The target is the cation efflux system protein CusF from an unclassified Variovorax, possibly a single domain of it: MAEGKVESVEPDSITISHGPVPSLKWPSMTMGFSKPDANAFAEVKPGDTVRFEFKEGGPMGYELLTVQRVQPGAKQ

The starting binder is a nanobody (VHH): EVQLVESGGGLVEAGGSLRLSCVASGLTGPIVVGAWFRQVPGQEREFVSHIIVEDDSTYYADSVKGRFTISRDNAKNAMYLQMNELKPDDTAVYYCAARIMLRPGPGEYRMDDFWGQGTQVTVSS

Predicted complex (target, then binder):
Amino acid sequence: MAEGKVESVEPDSITISHGPVPSLKWPSMTMGFSKPDANAFAEVKPGDTVRFEFKEGGPMGYELLTVQRVQPGAKQ
Amino acid sequence: EVQLVESGGGLVEAGGSLRLSCVASGLTGPIVVGAWFRQVPGQEREFVSHIIVEDDSTYYADSVKGRFTISRDNAKNAMYLQMNELKPDDTAVYYCAARIMLRPGPGEYRMDDFWGQGTQVTVSS
């Protein structure tokens, strides 16, 4: 489970500026995560704060499993 | 700046083999993921394979599994795609891609994706 702010949403990916991921020894960073399909996570918008899970897989190495909005996207 | 250059494409008969190469230059950070995609004109770009540099784990699209093998040579900043048992349906422009860790400023990290210009693979029946 990681947390971050959505930077952009595209048909096949979501770019997230997220906090550290200690299990992978990742620092805070901004990167894209593949969607499992084009209709997945349709409620997620740029500016939202999210908690999310991902796995290895997908085209560029990492694919979203779950995304949950922590606070509605009134802050942009 | 960062450039990825593919080579090794060409015309081959069905059942044949080709080996694609991708060489990276101008790197401003380490490569995290190396990948191959392909595109037939008028269709969306299709994922083919990737390799995660940290642990060399690999993944393949179902359509190529068992026939294609991705590999890399860290010393040469090169990535390869061995394509065996080629079928006419494998005809496409093949692109290499790299996800590179960048540090745009102090305490700031990004992973950005870079793409080659593509190499044509044509498989005749």

The site spans target Leu24 to Met31, rich in nonpolar side chains, and target Phe54 to Tyr62, which includes acidic Glu56 and a loop carrying Pro59 and Met60. Numbering is sequential along each chain rather than by an antibody scheme, and residues belong to the binder unless marked as the target's. All structures here are modeled, so every effect on binding is a prediction, not a measurement.

## Variant 1

Ile52→Phe + Ser57→Asp + Arg99→Tyr + Arg110→Leu is computed to be strongly unfavorable. No reliable pose emerges. Originally, CDR3 Arg99 hydrogen-bonds to the target Gly32 backbone and Arg110 pairs with target Glu7. Removing both arginines while adding an acid near target Glu56 may contribute. The starting design remains the running best.

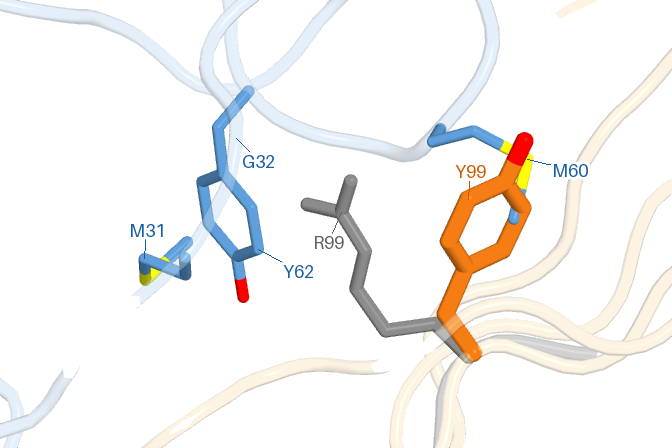
Arg99→Tyr overlaid on the earlier pose near target Met31, Gly32, Met60 and Tyr62, with the old side chain gray, the new orange and target residues blue. These views use one predicted model apiece and draw its polar contacts as dashes; the text counts only contacts that most of the models share.

## Variant 2

Ile52→Arg + Glu54→Asp + Asp55→Tyr + Arg99→Lys is superior by the score and becomes the running best. In CDR2, Ile52 only packed against target Glu56; Arg52 adds a salt bridge to it and hydrogen bonds to the target Gly58 and Gly61 backbone. Tyr55 replaces a like charge beside that glutamate with a ring contacting target Leu24, Lys55, Glu56 and Tyr62. Asp54 hydrogen-bonds to target Trp26 and Tyr62, whereas Glu54 only grazed the site. Lys99 trades a backbone bond at target Gly32 for one at target Met60. Better charge matching probably helps, though no substitution is isolated.

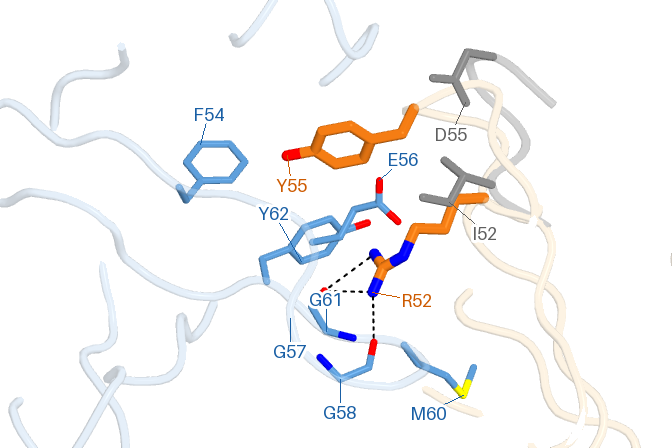
Ile52→Arg and Asp55→Tyr near target Glu56, Gly58, Gly61 and Tyr62, with the old binder overlaid on the new pose.

## Variant 3

His50→Asn + Arg110→Val is computed to be favorable, and both substitutions are carried forward. Asn50 keeps histidine's hydrogen bond to the target Pro59 backbone but gives up its packing there. Position 110 now only brushes the target with either side chain, and Lys99 loses its backbone bond. These contacts do not explain the gain.

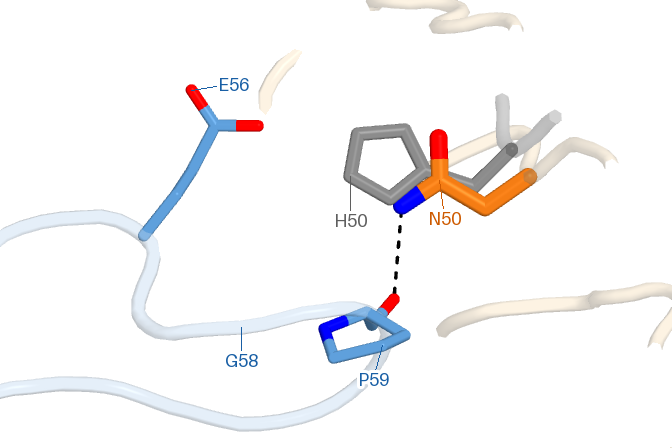
His50→Asn beside target Glu56, Gly58 and Pro59.

## Variant 4

By the score, Val32→Ala + Leu102→Gln + Pro104→Ile is superior, giving a new running best. CDR1 position 32 is marginal to the interface, and CDR3 positions 102 and 104 make no lasting contact before or after. The effect may be indirect: Met101 shifts from target Pro27 to Trp26, Phe37 meets target Met60, and Met111 bonds backbone to backbone with target Thr30.

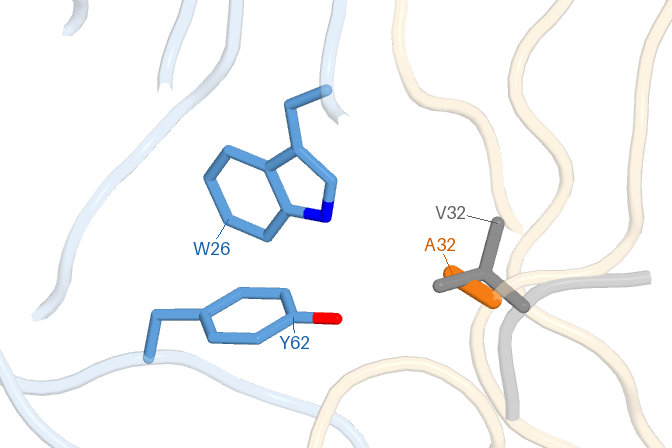
Val32→Ala near target Trp26 and Tyr62.

## Variant 5

Asp54→Ile + Tyr55→Asn is inferior by the score and is set aside. Ile54 packs against target Leu24 and Lys25, but its hydrocarbon side chain cannot replace aspartate's hydrogen bonds to target Trp26 and Tyr62. The smaller Asn55 retains none of the tyrosine's steady contacts. Either loss could account for the decline.

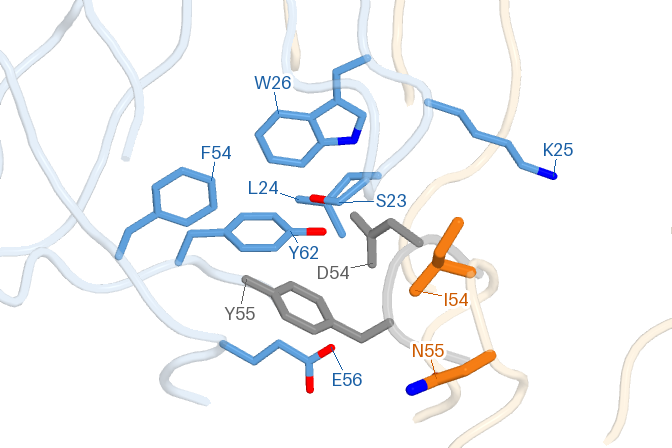
Asp54→Ile and Tyr55→Asn near target Leu24, Lys25, Trp26, Glu56 and Tyr62.

## Variant 6

Ser57→Leu + Val110→Pro is computed to be strongly unfavorable and is dropped. Leucine forfeits the hydrogen bond that Ser57 makes to target Glu56 in the running best, and Arg52 loses its salt bridge, although Tyr59 reaches the glutamate. Both neighbors of Pro110, Tyr109 and Met111, lose their backbone bonds to target Thr30, suggesting that the rigid proline distorts this pairing.

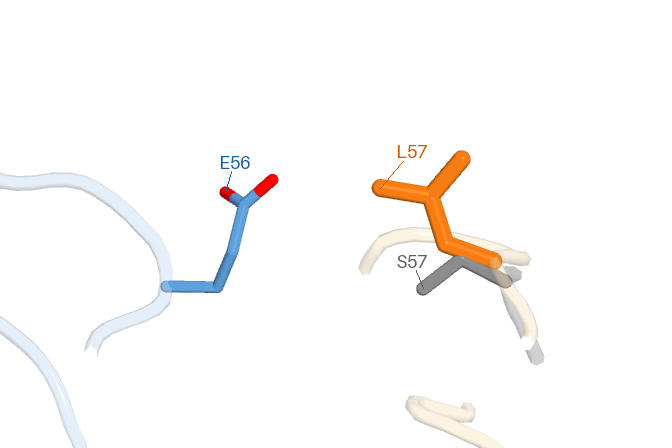
Ser57→Leu beside target Glu56.

## Variant 7

Ala97→Met + Tyr109→Gly proves far inferior by the score, so the running best stands. Glycine keeps the backbone bond to target Thr30 and adds one to target Ser28, but has no ring to cover target Pro27 and Met29. Met97 touches target Met60 as alanine did, while Val33 and Ala35 lose that contact, perhaps through crowding.

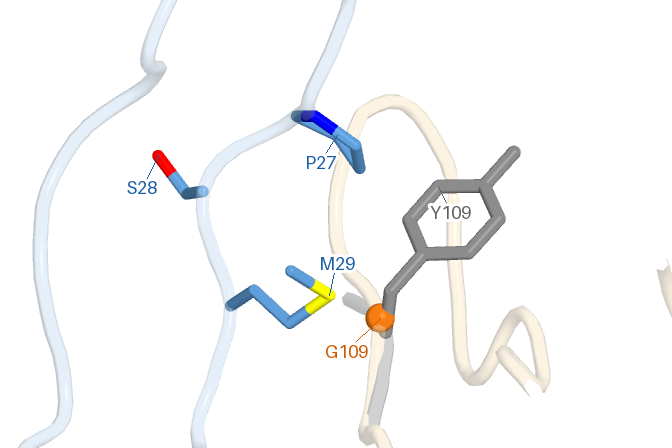
Tyr109→Gly near target Pro27, Ser28 and Met29.

## Variant 8

Asp54→Ser + Glu108→Gly is computed to be unfavorable and is not kept. Ser54 still hydrogen-bonds to target Trp26 and adds a bond to the target Leu24 backbone, but no longer reaches target Tyr62. The Arg52 salt bridge also disappears. Position 108 has little contact either way, so the shorter serine is a plausible cause, though glycine could also loosen CDR3.

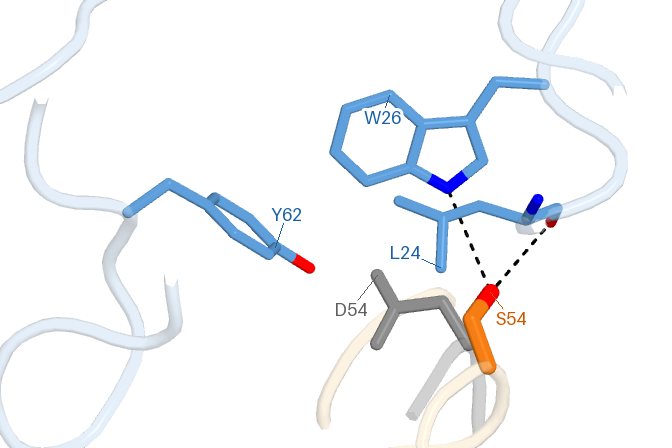
Asp54→Ser near target Leu24, Trp26 and Tyr62.

## Variant 9

For Ala35→Trp + Asn50→Leu + Asp54→Glu + Tyr55→Phe, the computed effect is strongly unfavorable, and the variant is discarded. Its pose is too uncertain to read contacts from. Tryptophan may not fit where Ala35 meets target Met60, and leucine cannot make Asn50's side-chain hydrogen bond. The conservative changes at 54 and 55 cannot be judged separately.

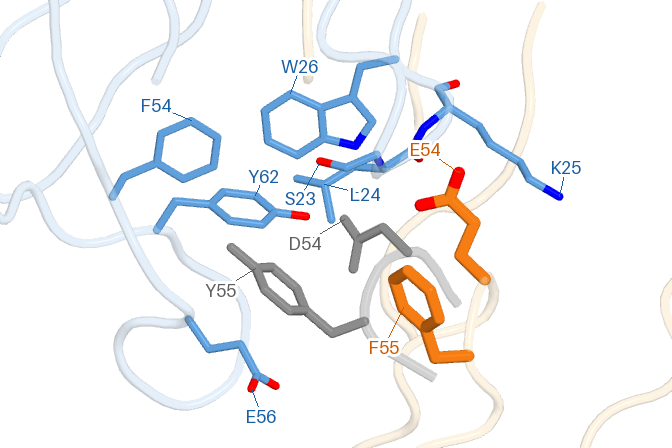
Tyr55→Phe and Asp54→Glu overlaid on the earlier pose near target Leu24, Trp26, Glu56 and Tyr62.

## Variant 10

Tyr55→Val + Ser57→His is far inferior by the score, leaving the running best unchanged. His57 preserves the hydrogen bond to target Glu56, but Val55 only skims target Leu24 and Glu56. Positions 54, 55 and 111 all stop packing against target Tyr62, which points to the missing ring as the likelier cause.

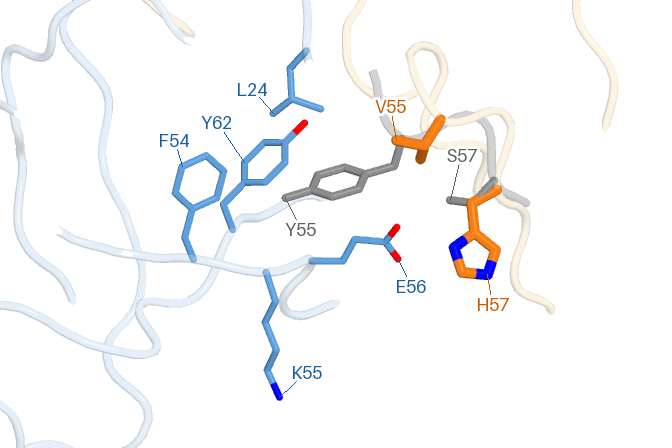
Tyr55→Val and Ser57→His near target Leu24, Lys55, Glu56 and Tyr62.

## Variant 11

Gly34→Val + Ser57→Arg is computed to be favorable and takes over as the running best. Arg57 turns serine's hydrogen bond into a second salt bridge to target Glu56. Tyr59 also bonds to and packs against this glutamate, while Tyr55 releases target Lys55. The added charge pair is the likely benefit, although Val34, which like glycine has no steady target contact, might stiffen CDR1.

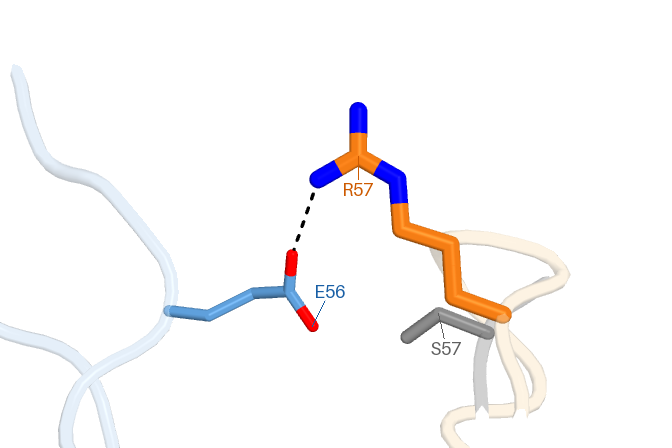
Ser57→Arg beside target Glu56.

## Variant 12

Tyr55→Arg + Arg57→Asn + Ala97→Pro is far inferior by the score and is not retained. Neutral Asn57 gives up the salt bridge to target Glu56, and Arg55 does not replace it, keeping only the contact with target Leu24. Asp54 loses its bond to target Trp26, while Pro97 still touches target Met60. Positive charge seems useful only where it can reach the glutamate.

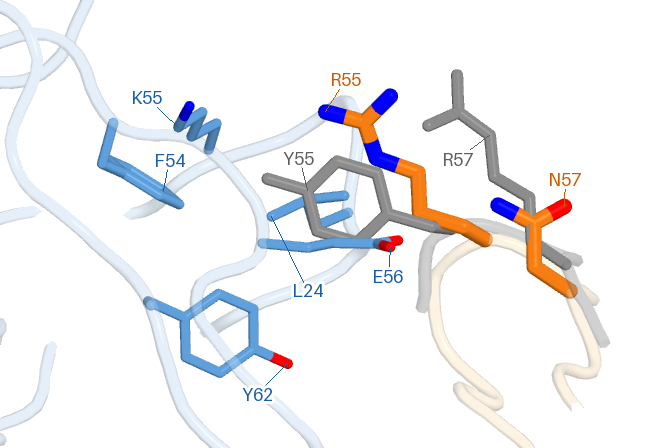
Tyr55→Arg and Arg57→Asn near target Leu24, Glu56 and Tyr62.

## Variant 13

Asn50→Pro + Tyr59→Ser + Tyr109→Arg is computed to be strongly unfavorable, and the running best holds. Pro50 packs against target Pro59 but cannot donate asparagine's hydrogen bond, and Ser59 falls short of target Glu56. Arg109 keeps the tyrosine's partners, target Pro27, Met29 and Thr30, so the visible losses lie in CDR2.

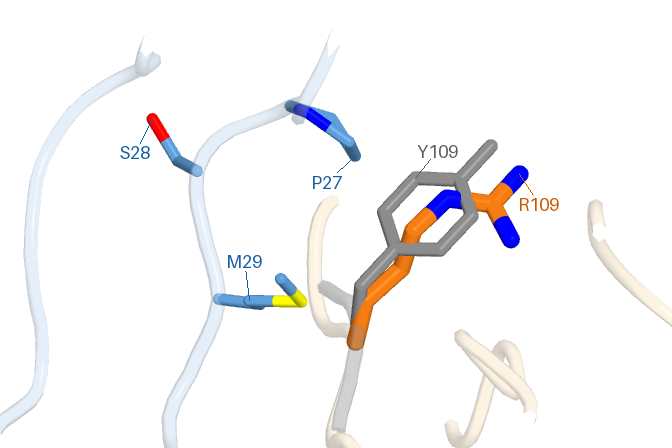
Tyr109→Arg near target Pro27, Ser28 and Met29.

## Variant 14

The score places Arg52→Ile + Asp54→Leu + Lys99→Arg as far inferior, and it goes no further. Ile52 packs against target Glu56 and Gly61 without arginine's salt bridge or backbone bonds. Leu54 holds only target Leu24, losing both aromatic partners. Arg99 gains bonds to the target Gly32 and Met60 backbone, which apparently cannot offset the missing polar network.

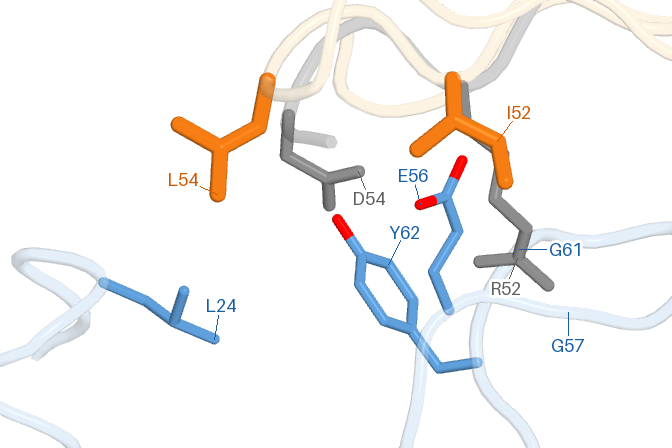
Arg52→Ile and Asp54→Leu near target Leu24, Glu56, Gly61 and Tyr62, with the old binder overlaid on the new pose.

## Variant 15

Tyr55→Leu + Ala97→Phe + Tyr109→Val is computed to be unfavorable and is left behind. Leu55 keeps target Leu24 and Glu56 but misses target Tyr62, while Val109 preserves the contacts at its position. Phe97 and Trp115 pack against target Met60 as Val33, Ala35 and Arg52 lose it, again suggesting that bulk at 97 displaces other partners.

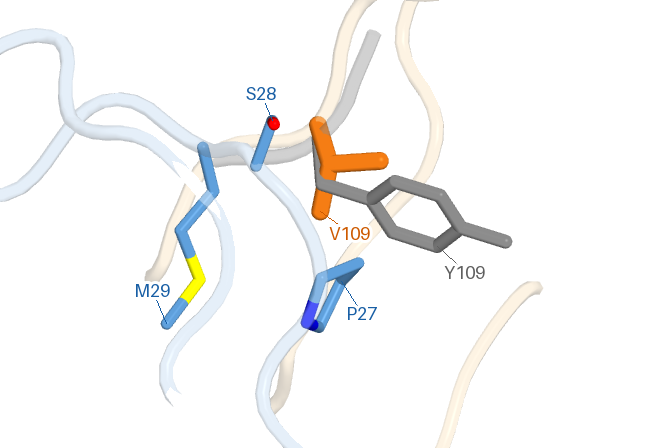
Tyr109→Val near target Pro27, Ser28 and Met29.

## Variant 16

Val33→Leu + Asn50→Tyr + Met101→Phe is far inferior by the score and is dropped. No dependable pose is found. Previously, Val33 touched target Met60, Asn50 bonded to the target Pro59 backbone, and flexible Met101 lay against target Trp26 and Met29. Enlarging all three may overfill the interface.

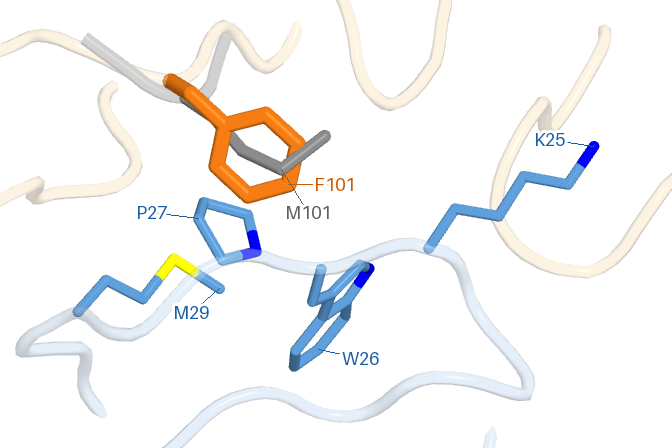
Met101→Phe near target Lys25, Trp26, Pro27 and Met29.

## What the target wants

The best design overall is variant 11, which also carries the substitutions of variants 2, 3 and 4. It is far superior to the start by the score, and its interface is predicted with confidence.

Its sequence is: EVQLVESGGGLVEAGGSLRLSCVASGLTGPIAVVAWFRQVPGQEREFVSNIRVDYDRTYYADSVKGRFTISRDNAKNAMYLQMNELKPDDTAVYYCAAKIMQRIGPGEYVMDDFWGQGTQVTVSS

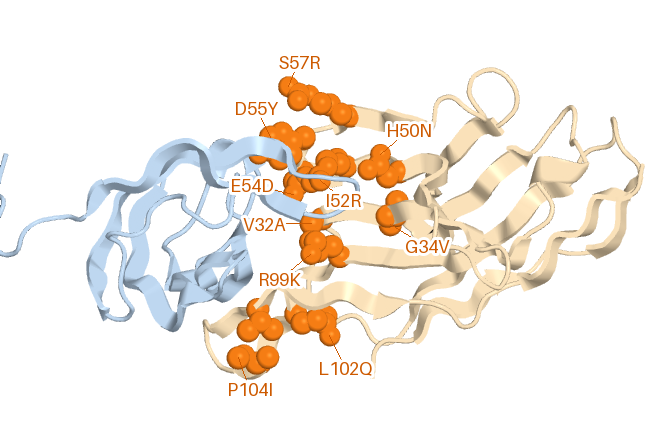
The final complex, with the target pale blue, the binder pale orange and side chains that differ from the start as orange spheres.

Because substitutions always come in groups, the preferences at single positions are inferences. The predictions favor surrounding target Glu56 with positive charge and hydrogen-bond donors: Arg52, Arg57 and Tyr59. They also favor Asp54, bridging target Trp26 and Tyr62, and the broad ring of Tyr55, spanning target Leu24, Glu56 and Tyr62.

The target's Pro59–Met60 loop appears best received by compact Val33, Ala35 and Ala97, together with framework Phe37 and Phe47, the chain of Lys99 and a hydrogen bond from Asn50. Along CDR3, the models favor nonpolar packing by Met101, Tyr109 and Met111 across target Trp26, Pro27, Met29 and Met31, with backbone pairing to target Thr30.

The predictions argue against acids facing target Glu56, nonpolar residues at 52 or 54, smaller side chains at 55, added bulk around target Pro59 and Met60, glycine at 109 and proline at 110.